# Nanobody variants against a bacterial TfoX N-terminal domain-containing protein

The target is a TfoX N-terminal domain-containing protein from bacteria.

Target sequence: MSPASPTSEVPGRDDFLRLTEPLLTRPSVTRSTMMGLPCLRVDGAFFASFDTRTGRLLVKLPASTVQSMVADGTAEPFAPAGRTFREWAAIPASRLDDWTSLLTAALDHVAGQPTPPSRPRTRQPRPA

Starting nanobody (VHH), numbered sequentially along the chain: EVQLLESGGGEVQPGGSLRLSCAASGFTISSYSISWYRQAPGKQREWVSVITYRGHTFYAESVKGRFTISRDNAKNTLYLQMSSLRAEDTAVYYCAKYEQISKKSTRTYWGQGTLVTVKP

Co-folded model of the target and the binder:
Amino acid sequence: MSPASPTSEVPGRDDFLRLTEPLLTRPSVTRSTMMGLPCLRVDGAFFASFDTRTGRLLVKLPASTVQSMVADGTAEPFAPAGRTFREWAAIPASRLDDWTSLLTAALDHVAGQPTPPSRPRTRQPRPA
Amino acid sequence: EVQLLESGGGEVQPGGSLRLSCAASGFTISSYSISWYRQAPGKQREWVSVITYRGHTFYAESVKGRFTISRDNAKNTLYLQMSSLRAEDTAVYYCAKYEQISKKSTRTYWGQGTLVTVKP
């Protein structure tokens, strides 16, 4: 009698789940799903996800930091359907050694941002 | 064999400064992301700062603007320059390195820690 093998999983998904588990010790951090992707929120705001189509860690960081990381090859742009999300960096699983550090940085970055107020109607941007 | 050895801790007055060192052996420090963590008595260990292998730096909000992470690749040593120290910075400080051992596991290497005490 042979043990049944499970169907294959996307590489990096289990690593994402394992490496993010310690972050849940902070009560404000929760697991969630965003557009079918496993993700993490802090105080309701997304800070990390795993792109099951590409096997990349996604982390939210300041736009200038993401730009610098992409320019030197530390990260890849996150550009689904050809539209770049300037505050999101994609990190390949070949850099798994960096994932915990970048997850921690993203958590702290998003947790330090103010919670947006509720807006009952659309407001136009004001000129600088 | 991978080893991390922290030093530079001590007692300091509020508002004072200290420089912590983490001497690395058994690996090249510039090939990995290296972090500082701290643990106050009775609390969980918390992240303080990281420098990535390409030199990008990130800080916990509680220390941003007061602490600076850096490294000296020739000495294979990580540093944490701490300034404007407060009582809540009192903790044992650790450096940490993450390493993928295999596709199934990641290992964390920790130093023994160095105690920083900020007197009231």

All structures and binding changes described here are computational predictions that have not been confirmed by measurement.

## 1. R54G/Y59M

Both substitutions are in the binder's CDR2. R54 rests against target D72 and T74 and hydrogen-bonds to the D72 backbone, while Y59 only grazes target D108. The variant is predicted to bind far more tightly than the starting design and becomes the reference.

G54 keeps little contact with D72 and T74, M59 stays marginal, and binder S35 loses its hydrogen bond to target S101. These contacts do not explain the gain. Glycine may relieve strain in the loop, but neither substitution can be credited alone.

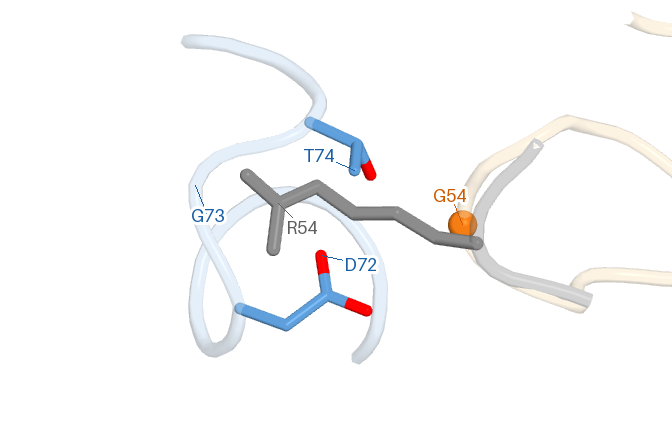
R54G near target D72, G73 and T74, with the old side chain in gray, the new residue in orange and target residues in blue. Throughout, dashed lines are the polar contacts of just the one model drawn; a bond that most other predictions lack is treated as absent in the text.

## 2. Y32H/Y98W

Y32 in CDR1 lightly touches target D97 and D98, and Y98 in CDR3 packs against target T100. The predicted change in binding is a large decrease, so the reference stays.

H32 only brushes D97. W98 spreads across target L19, L96, D97 and T100, but binder Q100 and T106 both lose their hydrogen bonds to target R18. The larger ring may gain its contacts by displacing the rest of CDR3.

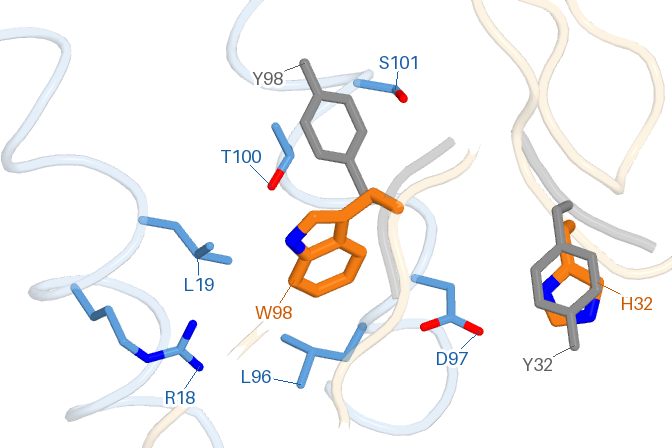
Y98W and Y32H with target R18, L19, L96, D97, T100 and S101.

## 3. H56W/Y98T

H56 in CDR2 lies against target S68 and M69 and hydrogen-bonds to D72, while binder Y98 covers target T100. Against the target, the variant is predicted to perform far worse than the reference and is dropped.

W56 keeps the histidine's partners and adds a hydrogen bond to target T74, and the CDR2 backbone gains bonds to target D98. However, T98 has no stable contact, binder Y53 leaves target R95, and binder T106 loses its bond to target R18. Removing the ring at position 98 may cost more than CDR2 gains.

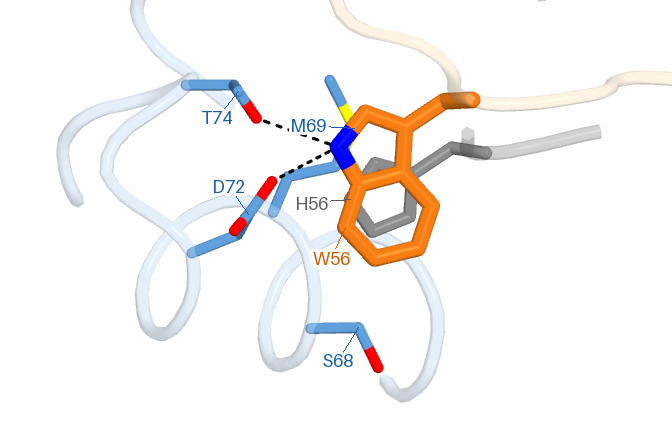
H56W with target S68, M69, D72 and T74.

## 4. F58Y

F58 in CDR2 sits on a largely nonpolar patch formed by target L61, T65, L102 and A105. Modelled binding after F58Y is far worse than that of the reference, and phenylalanine stays.

The variant cannot be placed reliably on the target, so its contacts are unknown. Tyrosine adds only a hydroxyl, which suggests that the patch lacks either room or a hydrogen-bond partner for that group.

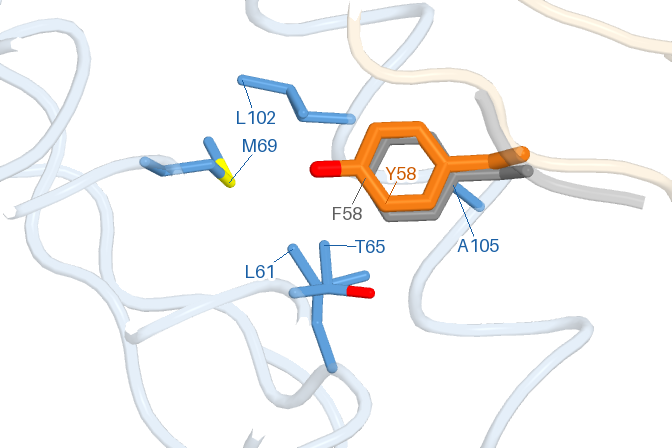
F58Y with target L61, T65, M69, L102 and A105.

## 5. S33T

S33 in CDR1 hydrogen-bonds to target D98. Replacing it with threonine sharply lowers predicted affinity, and the reference is unchanged.

T33 keeps the bond and also packs against D98, while binder S35 regains its bond to target S101. Nothing in these contacts accounts for the loss, though the extra methyl group may be hard to fit this close to the target.

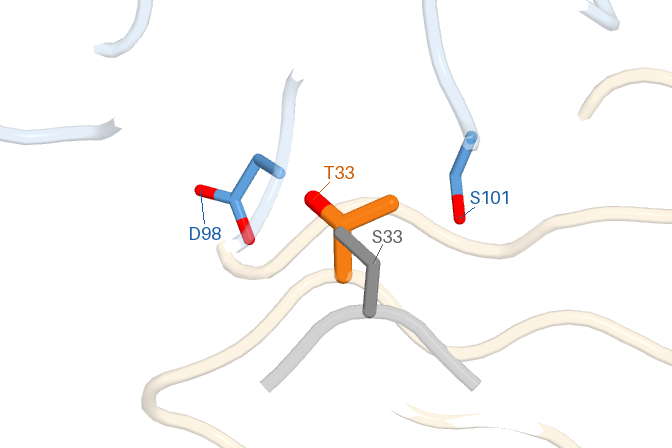
S33T with target D98 and S101.

## 6. Y53H/M59N

In CDR2, Y53 leans on target T74, R95 and D98, and M59 scarcely reaches target D108. The variant's computed performance is on par with the reference, which is retained.

H53 packs only against R95, and N59 remains at the fringe. The tyrosine's wider footprint therefore seems dispensable, unless the two substitutions offset each other.

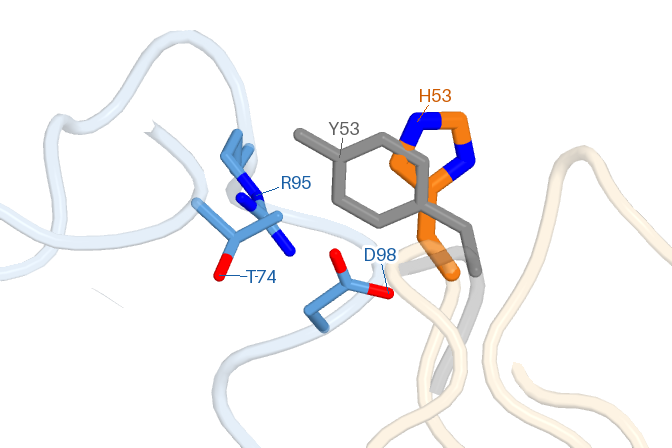
Y53H with target T74, R95 and D98.

## 7. V50P/K103R

V50 in CDR2 contacts target S101, and K103 in CDR3 bonds through its backbone to target R18. The complex is predicted to be much weaker than with the reference, so neither substitution is kept.

Both contacts survive, and new hydrogen bonds join binder S33 to target S101 and the binder Y53 backbone to target D98. The contacts leave the result unexplained. Proline lacks a backbone NH and may disturb the strand at position 50, but its effect is not isolated.

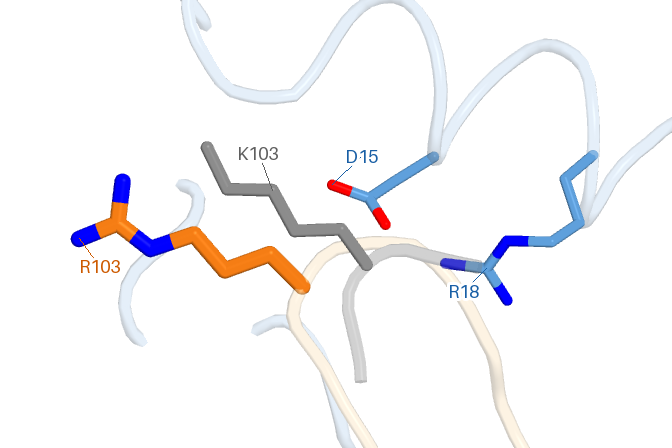
K103R with target D15 and R18.

## 8. S33A/Y98P

Binder S33 offers its hydroxyl to target D98, and binder Y98 rests on target T100. The computed effect is a large drop in binding, and the reference stands.

A33 touches D98 but can bond to it only through the backbone. P98 contacts target D97 instead of T100. The missing hydroxyl, the missing ring and a more constrained CDR3 could each contribute.

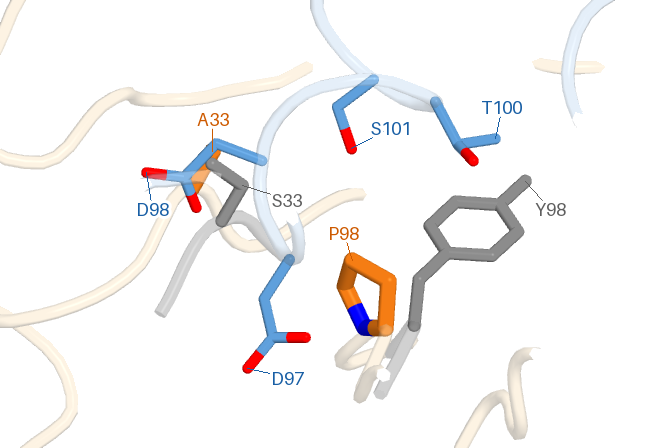
S33A and Y98P with target D97, D98, T100 and S101.

## 9. Q100K/S105T

In CDR3, Q100 hydrogen-bonds to target R18, packs against L96 and makes a backbone bond to D97. Binder S105 just grazes R18. This variant is expected to perform far worse than the reference and is set aside.

K100 keeps the L96 contact and forms a salt bridge with target D15, but it loses the glutamine's hydrogen bonds and puts a positive charge beside R18. T105 remains peripheral. Repulsion and lost bonds plausibly outweigh the salt bridge.

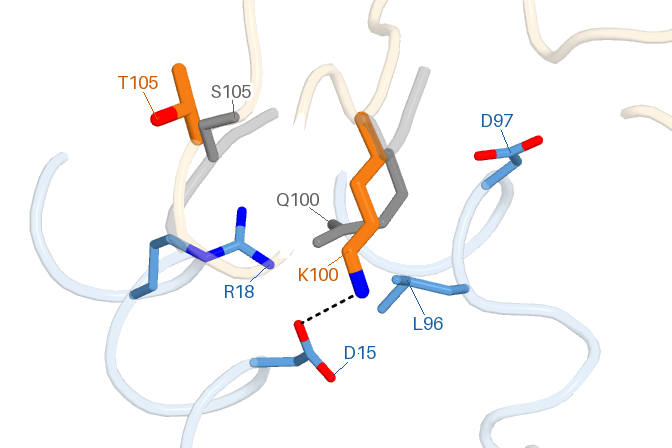
Q100K and S105T with target D15, R18, L96 and D97.

## 10. G54S/K103I

Binder G54 makes faint contact with target D72 and T74, and the backbone of binder K103 bonds to target R18. Predicted binding after these substitutions falls far below that of the reference, which stays.

No dependable pose emerges to show new contacts. Serine might oppose a turn that glycine allows, or the branched isoleucine might reshape CDR3.

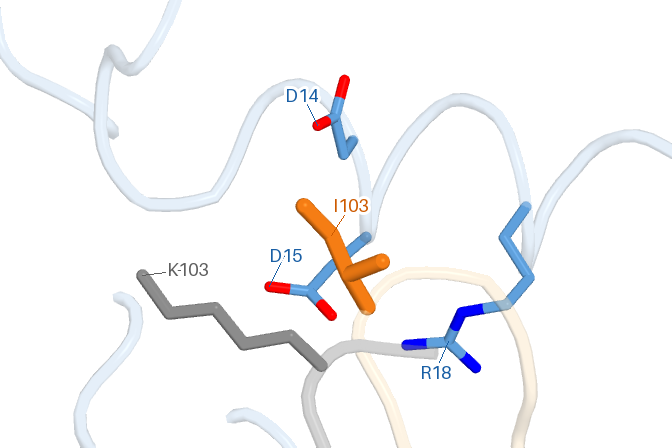
K103I laid onto the reference pose, with target D14, D15 and R18.

## 11. Y32N/K103E

Binder Y32 sits at the edge of target D97 and D98, while binder K103 holds target R18 by a backbone bond. Together the substitutions raise predicted affinity, and the variant becomes the reference, carrying R54G/Y59M with it.

N32 only skims target R95 and D98, as E103 does target D15 and R18. In CDR2, Y53 gains a bond to the backbone of target T74, H56 settles against T74, and F58 loses contact with target L102. The benefit may come from this adjustment or from placing a negative charge near R18.

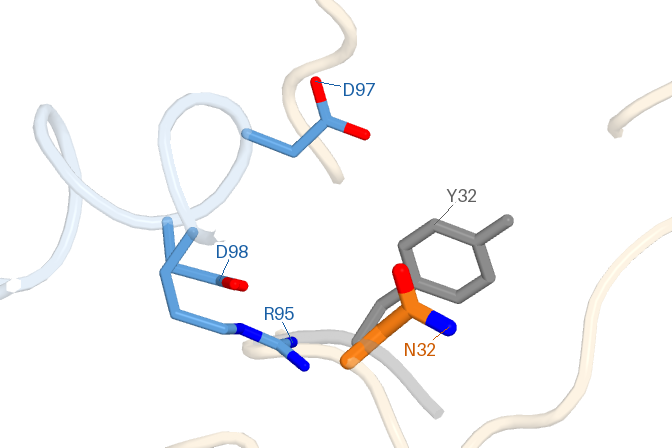
Y32N with target R95, D97 and D98.

## 12. Y53N/S102R

Binder Y53 now bonds to the backbone of target T74 and packs against T74, R95 and D98. S102 in CDR3 has no consistent partner. In the prediction, the variant performs about as well as the reference and does not replace it.

N53 makes just a backbone bond to D98, and R102 lies against target L96. Binder S33 and V50 gain contacts with target S101, and binder H56 gains a bond to T74, while binder S31, S33 and Q100 lose backbone bonds. These gains and losses appear to cancel.

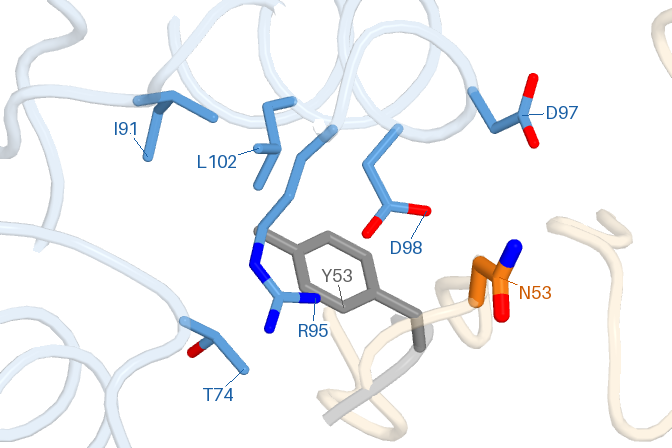
Y53N with target T74, I91, R95, D97, D98 and L102.

## 13. F58S/T106W

Binder F58 covers target L61, T65 and A105, and T106 in CDR3 hydrogen-bonds to target R18. The variant is modelled as binding far less tightly than the reference and is not carried forward.

Its placement is too uncertain to assign contacts. Serine would probably leave the nonpolar patch uncovered, in keeping with the sensitivity seen for F58Y. Tryptophan also removes the hydroxyl at position 106, so both substitutions may matter.

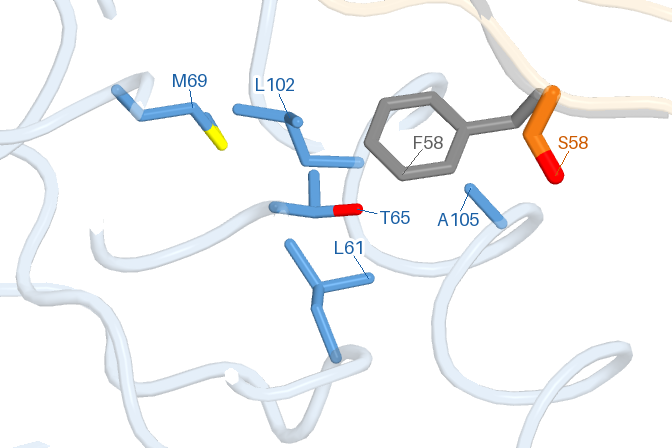
F58S laid onto the reference pose, with target L61, T65, M69, L102 and A105.

## 14. N32Y

Binder N32 makes only glancing contact with target R95 and D98. This substitution restores the starting tyrosine while keeping E103. The predicted change in binding is a decrease, so N32 stays.

Y32 packs against target D97, yet the added contact brings no net benefit. A small polar residue may suit this charged surface better than a ring. The comparison supports a role for Y32N in variant 11 without settling that of K103E.

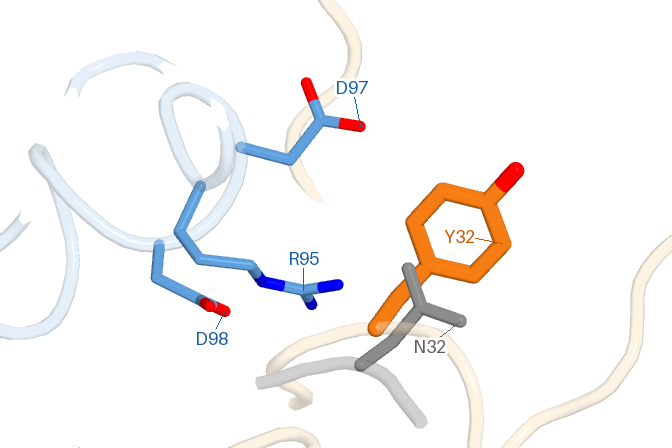
N32Y with target R95, D97 and D98.

## 15. S33R/H56N

Binder S33 sits against target D98, bonding through both side chain and backbone. Binder H56 bonds to target D72 and contacts S68, M69 and T74. The variant is predicted to fare far worse than the reference and is dropped.

There is no trustworthy model of its interface. Arginine could in principle pair with D98, but it is probably too large for a site where even threonine is disfavored. Losing the ring at position 56 may add to the cost.

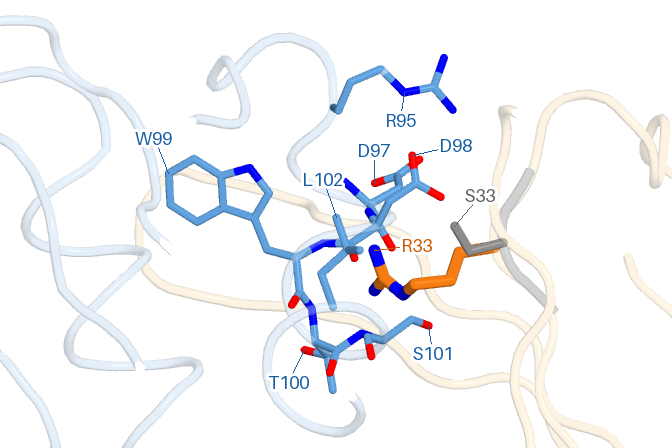
S33R laid onto the reference pose, with target R95 and D97 through L102.

## 16. Q100S

Binder Q100 hydrogen-bonds to target R18, packs against L19, L96 and D97, and makes a backbone bond to D97. Computed binding after Q100S is better than that of the reference, and this variant takes its place.

S100 keeps the L96 contact and the backbone bond but gives up the rest. Further along CDR3, S102 and the E103 backbone gain bonds to target D15, and the backbone bond to target R18 passes from K104 to S105. The shorter side chain probably lets the loop settle against the helix bearing D15 and R18.

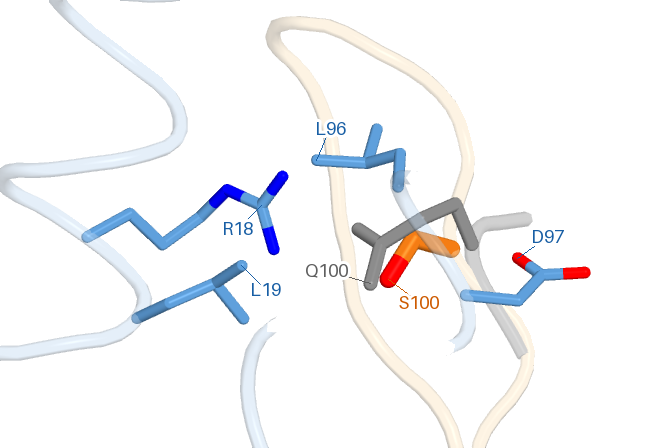
Q100S with target R18, L19, L96 and D97.

## 17. S33A

Binder S33 packs against target D98 and bonds to it through its hydroxyl and backbone. Substituting alanine greatly lowers predicted affinity, so serine stays.

A33 retains the packing and backbone bond but loses the side-chain bond. Binder H56 also leaves target T74, and binder S102 and E103 lose their bonds to target D15. Since alanine is the only change, the hydroxyl appears important, perhaps for positioning the wider interface.

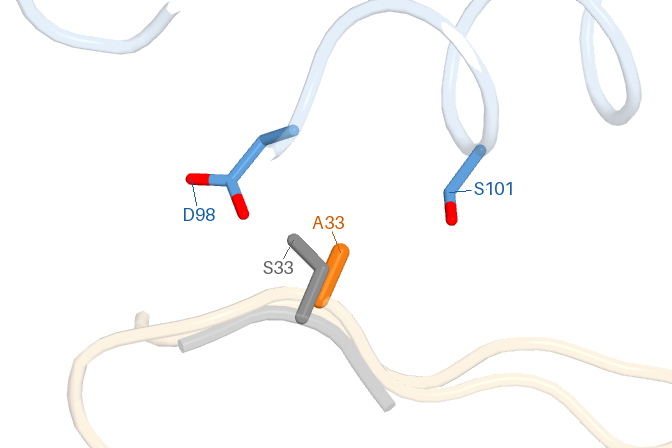
S33A with target D98 and S101.

## Overall best design

The best design is variant 16, which carries Y32N/R54G/Y59M/Q100S/K103E. It has a confidently modelled interface and is predicted to bind far better than the starting nanobody.

Final sequence: EVQLLESGGGEVQPGGSLRLSCAASGFTISSNSISWYRQAPGKQREWVSVITYGGHTFMAESVKGRFTISRDNAKNTLYLQMSSLRAEDTAVYYCAKYESISEKSTRTYWGQGTLVTVKP

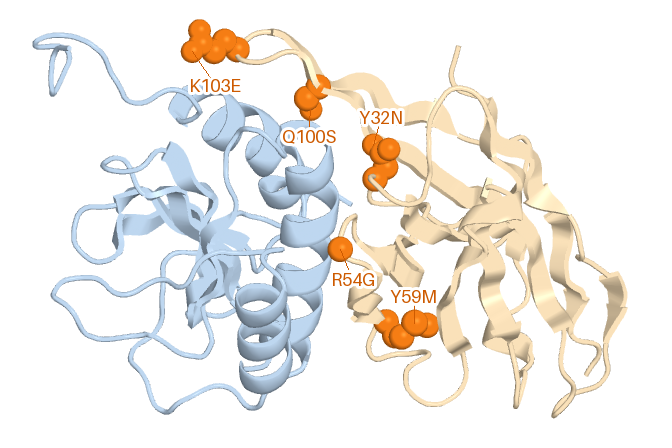
The whole final complex, with the target in pale blue, the binder in pale orange and the side chains that differ from the start as orange spheres.

## What this target wants from a binder

The predictions most clearly favor serine at binder position 33, bonded to target D98, and phenylalanine at 58, on target L61, T65 and A105. Even conservative changes at these positions are heavily penalized.

They also favor modest polar side chains at binder positions 32 and 100: asparagine over tyrosine at the first, and serine over glutamine at the second, with CDR3 bonding to target D15 and R18. Binder G54, H56 against target D72, Y98 against target T100 and T106 against target R18 look worth keeping, though that evidence comes from paired substitutions. Positions 53 and 59 seem more tolerant. Framework W47 and E61 contact the target helix around D108 but are untested.

The predictions argue against adding bulk or removing the hydroxyl at binder position 33, and against polar groups at 58. Less directly, they disfavor proline at 50 or 98 and a positive charge at 100, next to target R18.